Q: The target is the twin-arginine translocation pathway signal protein from Alphaproteobacteria.

Target sequence: MSALDRHGATIKQRDVIGIVDFSQASRTPRFHIVDVMSGRSQSLLVAHGRGSDPDHSGWVERFSNSPGSAASSAGAYLVGSGYSGKHGRSQRLIGLDPENSNAEKRAIVIHAASYVSDDIVRTTGKLGRSQGCFAVAQTAIMEVLGQLGPGRMIYAAKI

Starting minibinder: IPGETPEERRRREAERRRRHYRIVALMLSMTREFRAGAIDPTIAAALERLERHLEREIEKVLAAQ

The predicted pose of the binder on its target:
């Protein structure tokens, strides 16, 4: 049973979309959340996986769907259930494309991290890196989880 | 997939292609709607780039059929 087949009936929240443009450096607010109903939008910092940036240049150089790669994966994601984990409040992501089909197996989620902040950008010129998850600032996590609740979608790629 | 017959593989792969098309088409439709309402120039530019990207993805999916 594919991820979409298990979750197809839950793709019914089409008022807000998340866009992660991995063609931009991690120092750039490259995670866009757009609300079609209000016309409001915001752009946020988001880290990428260390397997996508092994030299820590701040740029995504490659994607991988492989378990253990610690890389970011491109493609469409369905936002799943929330939970509390070692990074605090987090949201599960379900990969909807062949290139991110292992997202659930890899435990790819949205979570907060201290290595994502304007201060880190000012001092180092880039963000820290995750294990492939979409890591956002501690100050941003609750708004992100509120805007991108279950049943909404995120698209990540080099756009 | 271990134990999968060639017929089962063909069916699974066809279903995967159809799902991919539906997701990309949905994303493109949503992107066009969001773009029509965008006021912020940075967001408008990002949505325009995304629309072009998704159009290319649609072409790839159709060409593979």
């Amino acid at each position: 049973m594919s991820a979409l087949d298990r979750h197809g009936a839950t793709i019914k929240q089409r008022d807000v979309i998340g866009i992660v443009d991995f063609s931009q450096a991690s120092r750039t607010p490259r995670f866009h959340i757009v609300d079609v109903m209000s016309g409001r939008s915001q752009s946020l910092l988001v880290a990428h996986g260390r397997g996508s940036d092994p030299d820590h240049s701040g740029w995504v150089e490659r994607f991988s769907n492989s378990p253990g790669s610690a890389a970011s994966s491109a493609g469409a994601y369905l936002v799943g259930s929330g939970y509390s984990g070692k990074h605090g409040r987090s949201q599960r992501l379900i990969g909807l494309d062949p290139e991110n089909s292992n997202a659930e197996k890899r435990a790819i989620v949205i979570h907060a991290a201290s290595y994502v902040s304007d201060d880190i950008v000012r001092t180092t010129g880039k963000l820290g890196r995750s294990q492939g998850c979409f890591a956002v600032a501690q100050t941003a996590i609750m708004e992100v989880l509120g805007q991108l609740g279950p049943g909404r979608m995120i698209y990540a790629a080099k756009i | 997939i271990p134990g999968e017959t060639p017929e089962e593989r063909r069916r699974r792969e066809a279903e995967r292609r159809r799902r991919h098309y539906r997701i990309v088409a949905l994303m493109l439709s949503m992107t066009r709607e969001f773009r029509a309402g965008a006021i912020d120039p940075t967001i408008a530019a990002a949505l325009e780039r995304l629309e072009r990207h998704l159009e290319r993805e649609i072409e790839k999916v159709l060409a593979a059929q």

All structures and binding effects here come from computation rather than experiment.

What does H53→I do? The binder's H53 rests against target Y155 and hydrogen-bonds to it.

A: It is predicted to be deleterious, so the starting design remains the baseline. No reliable pose emerges, but isoleucine cannot make that hydrogen bond, which may matter.

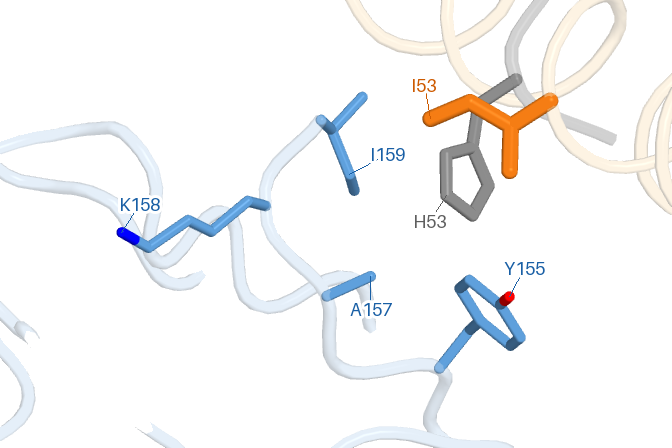
H53→I near target Y155, A157, K158 and I159, with the old side chain gray, the new one orange and target residues blue. Only one of the repeated predictions is pictured each time, with dashes for its possible hydrogen bonds; the discussion ignores those that don't recur across predictions.

Q: What about R22→H + H53→F? Besides H53's contact with target Y155, R22 grazes target L4.

A: This too is predicted to be deleterious, with no dependable pose. Phenylalanine keeps a ring but lacks histidine's hydrogen-bonding nitrogens, though either replacement could be responsible.

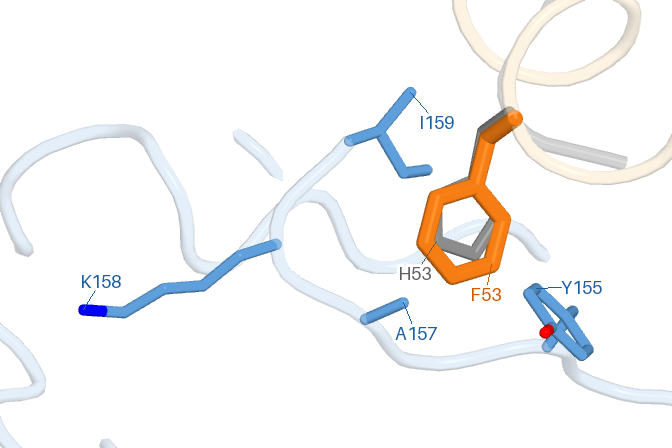
H53→F near target Y155, A157, K158 and I159.

Q: And H20→K + L50→Y? H20 hydrogen-bonds to target D97, while L50 sits against target I19, Y155 and I159.

A: The prediction is deleterious, and the binder's placement is uncertain. Lysine may lose the hydrogen bond, or tyrosine may crowd the hydrophobic patch.

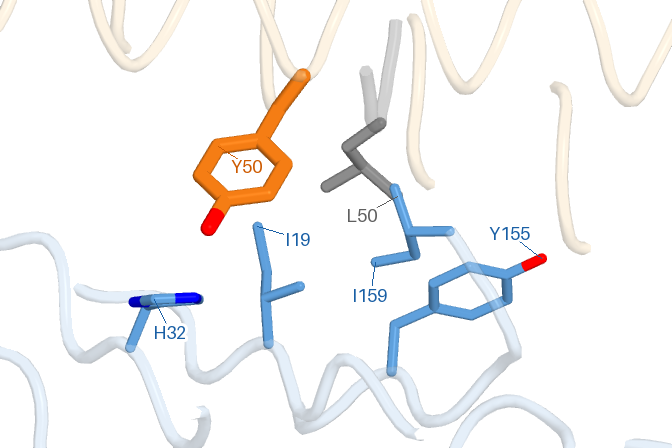
L50→Y among target I19, H32, Y155 and I159.

Q: How does F34→H + A46→L fare? In the first helix, F34 contacts target D15, V16, I17, V34 and V36; in the second, A46 hardly reaches target H32.

A: The pair is predicted to be strongly beneficial and becomes the baseline. The pose shifts: H34 meets target M37, L46 reaches target D21, H32 and I159, and binder Y21 hydrogen-bonds to target D97. Leucine plausibly fills space that alanine leaves empty, but neither replacement is tested alone.

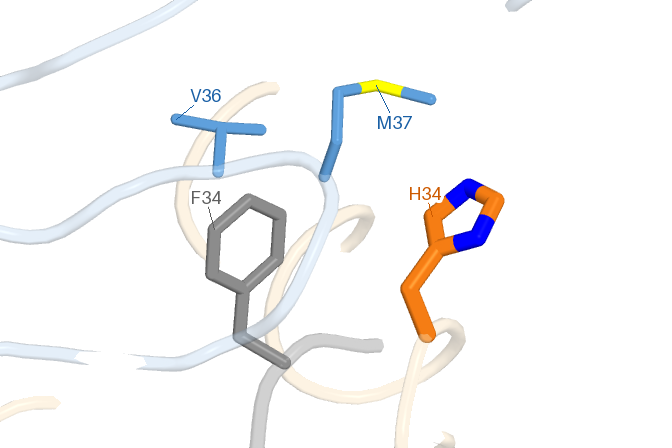
F34→H near target V36 and M37, with the old binder overlaid on the new pose.

Q: Consider H20→R + E57→D. H20 now touches target L96 and M153, and E57 lies near the similarly charged target E99.

A: That is predicted to be deleterious. R20 meets target P98 and D57 hydrogen-bonds to target Y155, but the binder moves, and its R17 and Y21 lose target P98 and D97. Those losses may outweigh the gains.

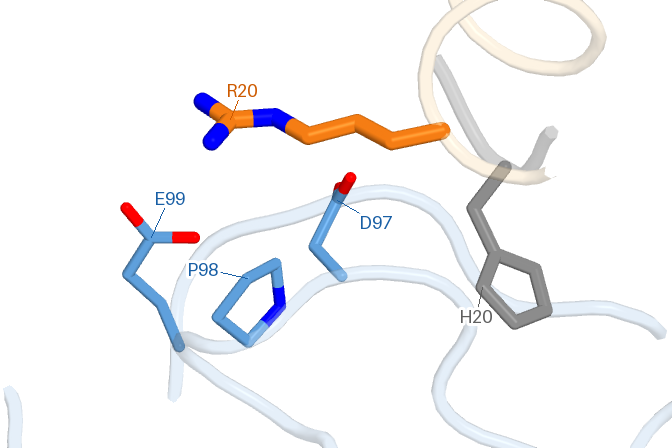
H20→R near target D97, P98 and E99, with the old binder overlaid on the new pose.

Q: What happens with L50→Y alone, replacing the leucine against target I19, Y155 and I159?

A: It is predicted to be strongly deleterious. No convincing pose forms, and the bulkier, more polar side chain probably fits this patch poorly.

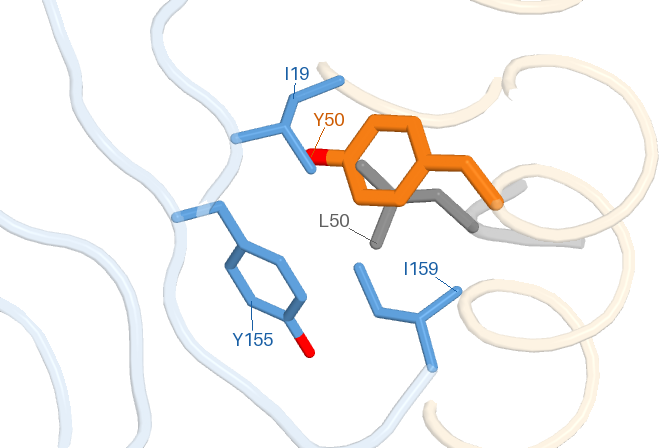
L50→Y beside target I19, Y155 and I159.

Q: And L26→M, where the leucine has no consistent target contact?

A: The predicted effect is neutral, so the baseline keeps leucine. Methionine finds no lasting partner either, which likely explains the indifference.

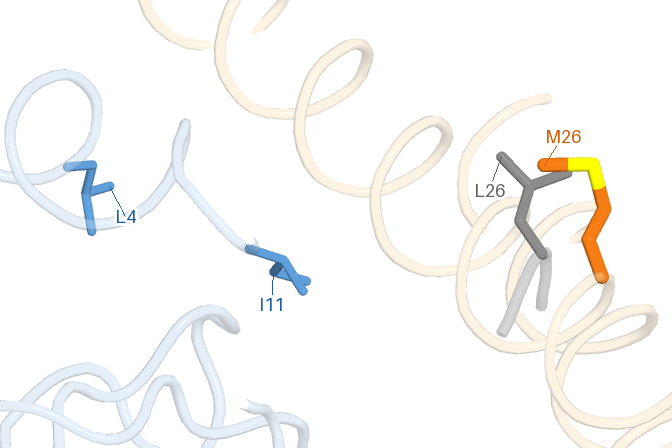
L26→M near target L4 and I11.

Q: I43 lies against target H32 and S41. What does I43→W do?

A: The prediction is strongly deleterious. Tryptophan keeps both partners, adds target V34 and hydrogen-bonds to S41, so local contacts do not explain it. Its bulk may force the accompanying pose shift, which separates binder R17, H20 and Y21 from partners in the target's L96–P98 loop.

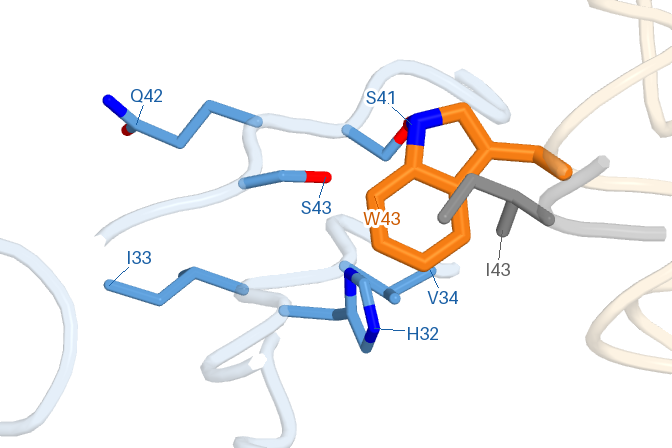
I43→W beside target H32, V34 and S41.

Q: What of I43→A + L50→A? I43 touches target H32 and S41, and L50 touches target I19, Y155 and I159.

A: Together they are predicted to be strongly deleterious. A43 only brushes S41, A50 scarcely reaches I19 and I159, and binder L46 loses target D21 and I159. Alanines seem too short to sustain the second helix's packing.

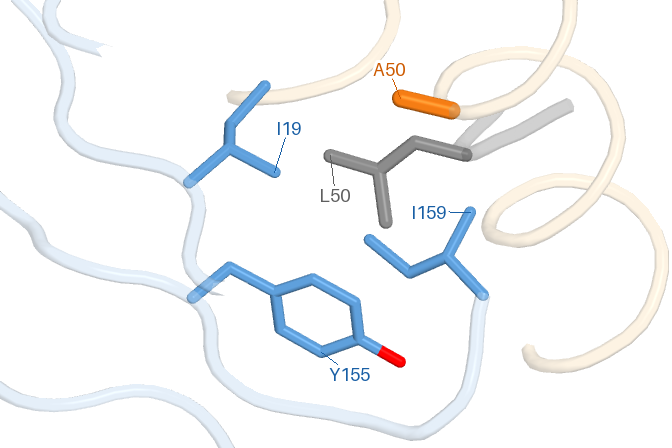
L50→A beside target I19, Y155 and I159.

Q: And L50→G alone, at that same target patch of I19, Y155 and I159?

A: It is predicted to be strongly deleterious. Only a faint contact with I159 remains there, although binder H53 gains target A157. Glycine presumably leaves a cavity and may also loosen the helix.

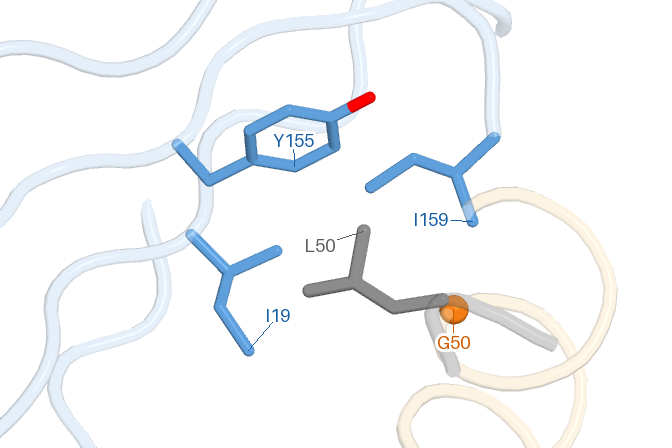
L50→G beside target I19, Y155 and I159.

Q: R16 hydrogen-bonds to the backbone of target L96. How does R16→I fare?

A: This replacement is predicted to be strongly beneficial and joins the baseline. I16 merely grazes target P98, but the pose shifts, bringing binder R19 against target L4 and binder H20 against target D97 and P98. Other contacts are lost, so the cause is unclear; removing arginine may let the helix settle more favorably.

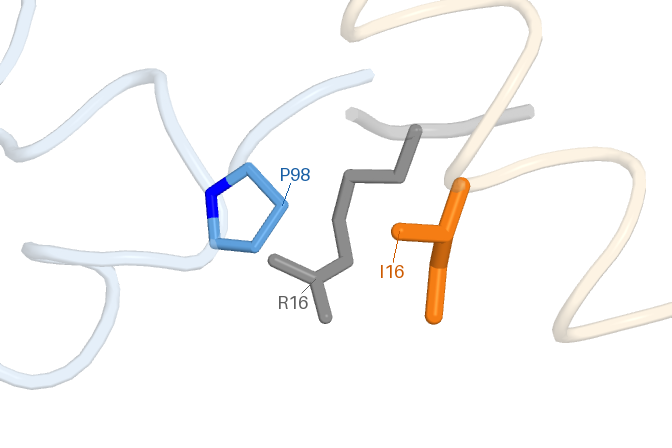
R16→I near target P98, with the old binder overlaid on the new pose.

Q: What about E33→T? The glutamate lightly touches target R14 and V36.

A: It comes out neutral in the predictions and is not kept. Threonine still brushes V36, and binder L26 gains R14. The glutamate apparently contributes little in this baseline.

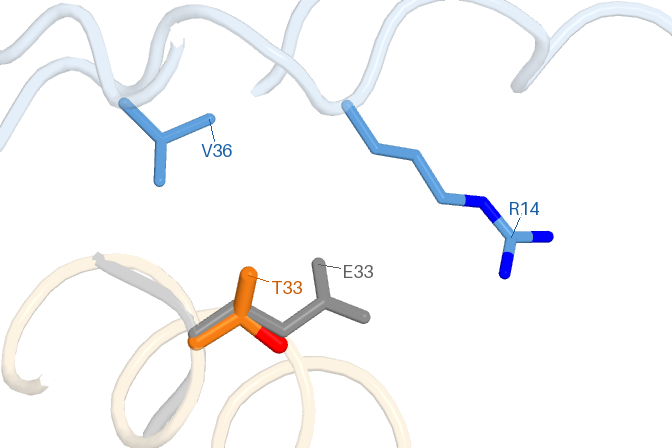
E33→T near target R14 and V36.

Q: Take I39→S + L50→R. In the binder's loop, I39 rests on target G39, while L50 contacts target I19, Y155 and I159.

A: The variant is predicted to be strongly deleterious and has no trustworthy pose. Putting a charge into the hydrophobic patch is a likely cause, though the serine may contribute.

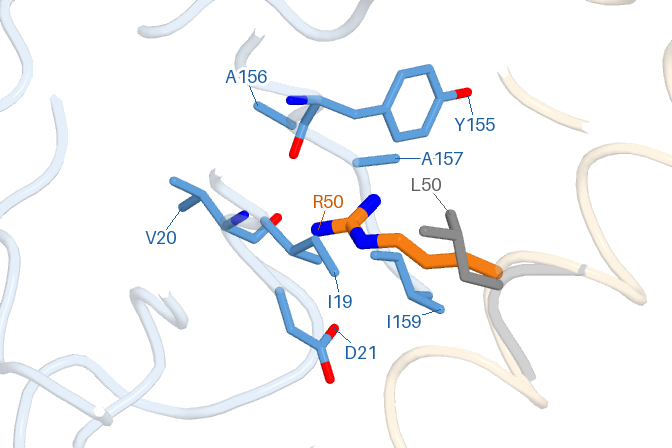
L50→R near target I19, D21, Y155 and I159, with the variant overlaid on the earlier design's pose.

Q: And I39→V + E57→L? Binder I39 touches target G39, and E57 sits near the negative charge of target E99.

A: The combination is predicted to be neutral, leaving the baseline unchanged. V39 just reaches G39, and L57 skims target Y155. Relief of repulsion might offset weaker packing, or both effects may be small.

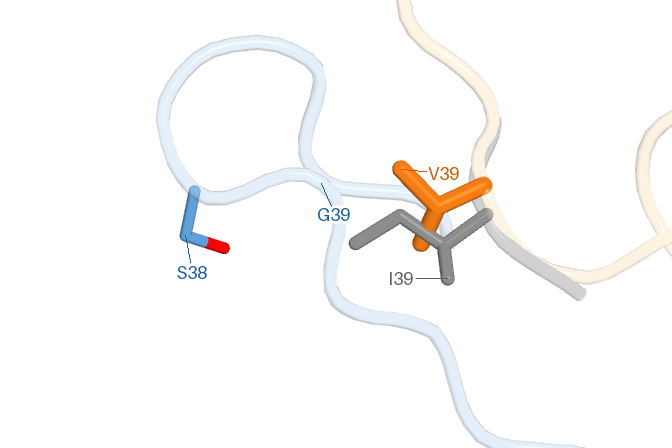
I39→V near target S38 and G39.

Q: What follows from I16→E + R19→H? I16 grazes target P98; R19 contacts target L4 and forms a salt bridge with target D5.

A: A neutral effect is predicted, and neither is carried forward. E16 has no stable partner, while H19 contacts target A3 and L4 and hydrogen-bonds to the backbones of target L4 and L96. These bonds may compensate for the lost salt bridge.

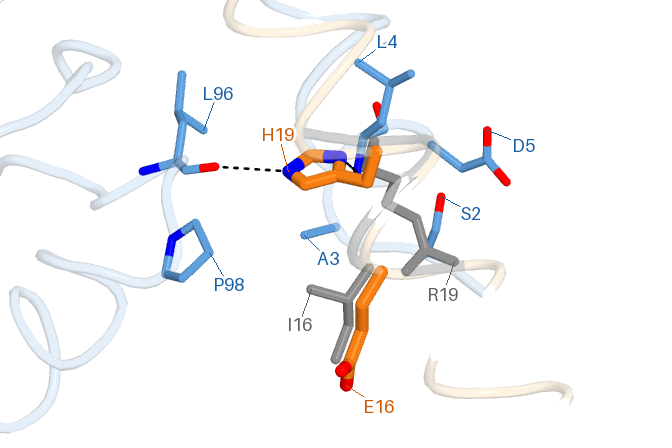
I16→E + R19→H near target A3, L4, D5, L96 and P98.

Q: How about M27→D + R49→L? M27 nestles against target I17, A76, M153 and Y155. R49 forms a salt bridge with target D21, touches target I159 and hydrogen-bonds to its backbone.

A: That pairing is predicted to be strongly deleterious. The pose shifts, D27 makes no consistent contact, and L49 retains only packing against I159. Both look mismatched: one brings charge to a largely hydrophobic surface, and the other removes a complementary charge.

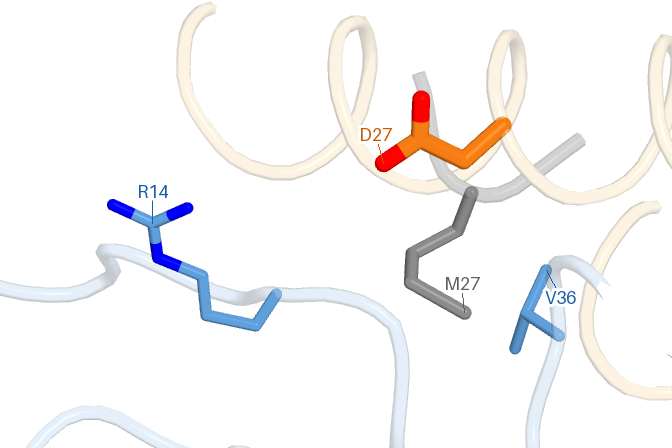
M27→D with target R14 and V36, the old binder overlaid on the new pose.

Q: And M27→V + G37→A? M27 has those same target partners, I17, A76, M153 and Y155, and G37 hardly reaches target G39.

A: The variant is predicted to be beneficial and becomes the baseline. V27 keeps only Y155, A37 meets target V36, and binder I16 and H53 gain packing against target P98 and A157, respectively. Valine preserves hydrophobic character and alanine may steady the helix end, but their contributions cannot be separated.

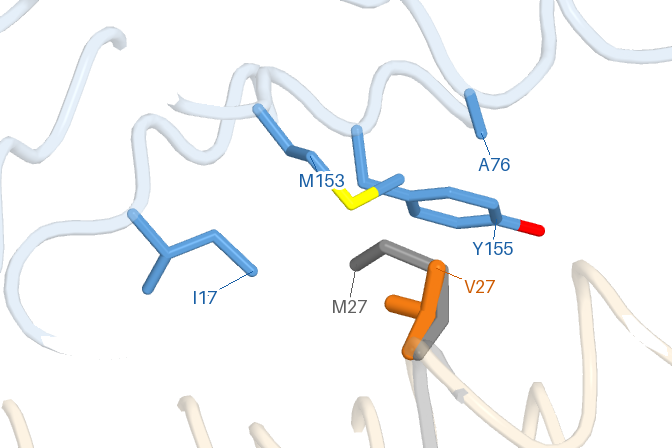
M27→V among target I17, A76, M153 and Y155.

Q: What does L50→H do, where leucine meets target I19, Y155 and I159?

A: It is predicted to be strongly deleterious. Histidine touches the same residues, though binder L26 loses target M153 and binder I43 loses target H32. Contact alone seems insufficient: a flat, polar ring probably suits this patch less than leucine does.

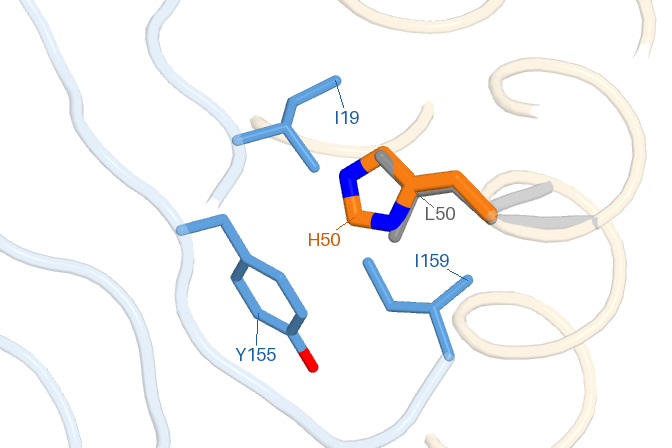
L50→H beside target I19, Y155 and I159.

Q: What about H20→A + A37→K? H20 lies against target D97 and P98, and A37 against target V36.

A: A strongly deleterious effect is predicted. A20 loses steady contact with the target, whereas K37 still touches V36. That suggests the missing histidine matters, although lysine may carry its own cost.

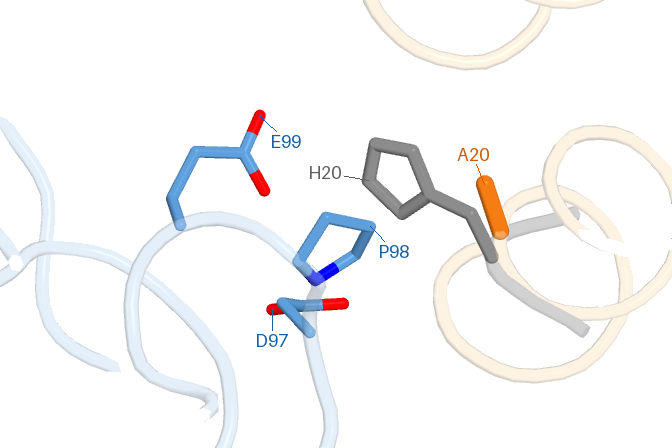
H20→A near target D97, P98 and E99.

Q: Which design comes out best overall?

A: The one carrying R16→I + M27→V + F34→H + G37→A + A46→L, a set predicted to be strongly beneficial relative to the start.

Its sequence: IPGETPEERRRREAEIRRRHYRIVALVLSMTREHRAAAIDPTIAALLERLERHLEREIEKVLAAQ

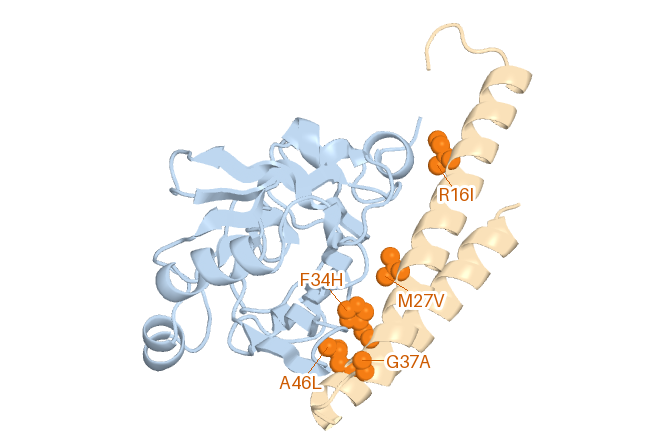
The final complex, with the target pale blue, the binder pale orange and side chains that differ from the start as orange spheres.

Q: What does this target want from a binder?

A: The predictions favor two helices presenting moderately sized hydrophobic side chains. The clearest preference is leucine at binder position 50, against target I19, Y155 and I159. Nearby, binder I43 and L46 cover target H32, and binder V27 and L54 meet Y155. Binder I23 and M30 extend the packing toward target L4 and I17, while A37 meets target V36.

Polar residues complete the modelled interface. Binder H53 hydrogen-bonds to target Y155, and binder H34 to the backbones of target R14 and V36. Binder R49, R22 and E33 form salt bridges with target D21, D5 and R14, respectively. Beside the target's D97–P98 loop, the predictions favor histidine at binder position 20 and isoleucine over arginine at 16.

They disfavor tiny, aromatic or charged residues at binder position 50, tryptophan at 43, and losing the hydrogen-bonding side chain at 53. Judging only from paired replacements, they also argue against aspartate at 27, replacing H20 and removing R49's charge.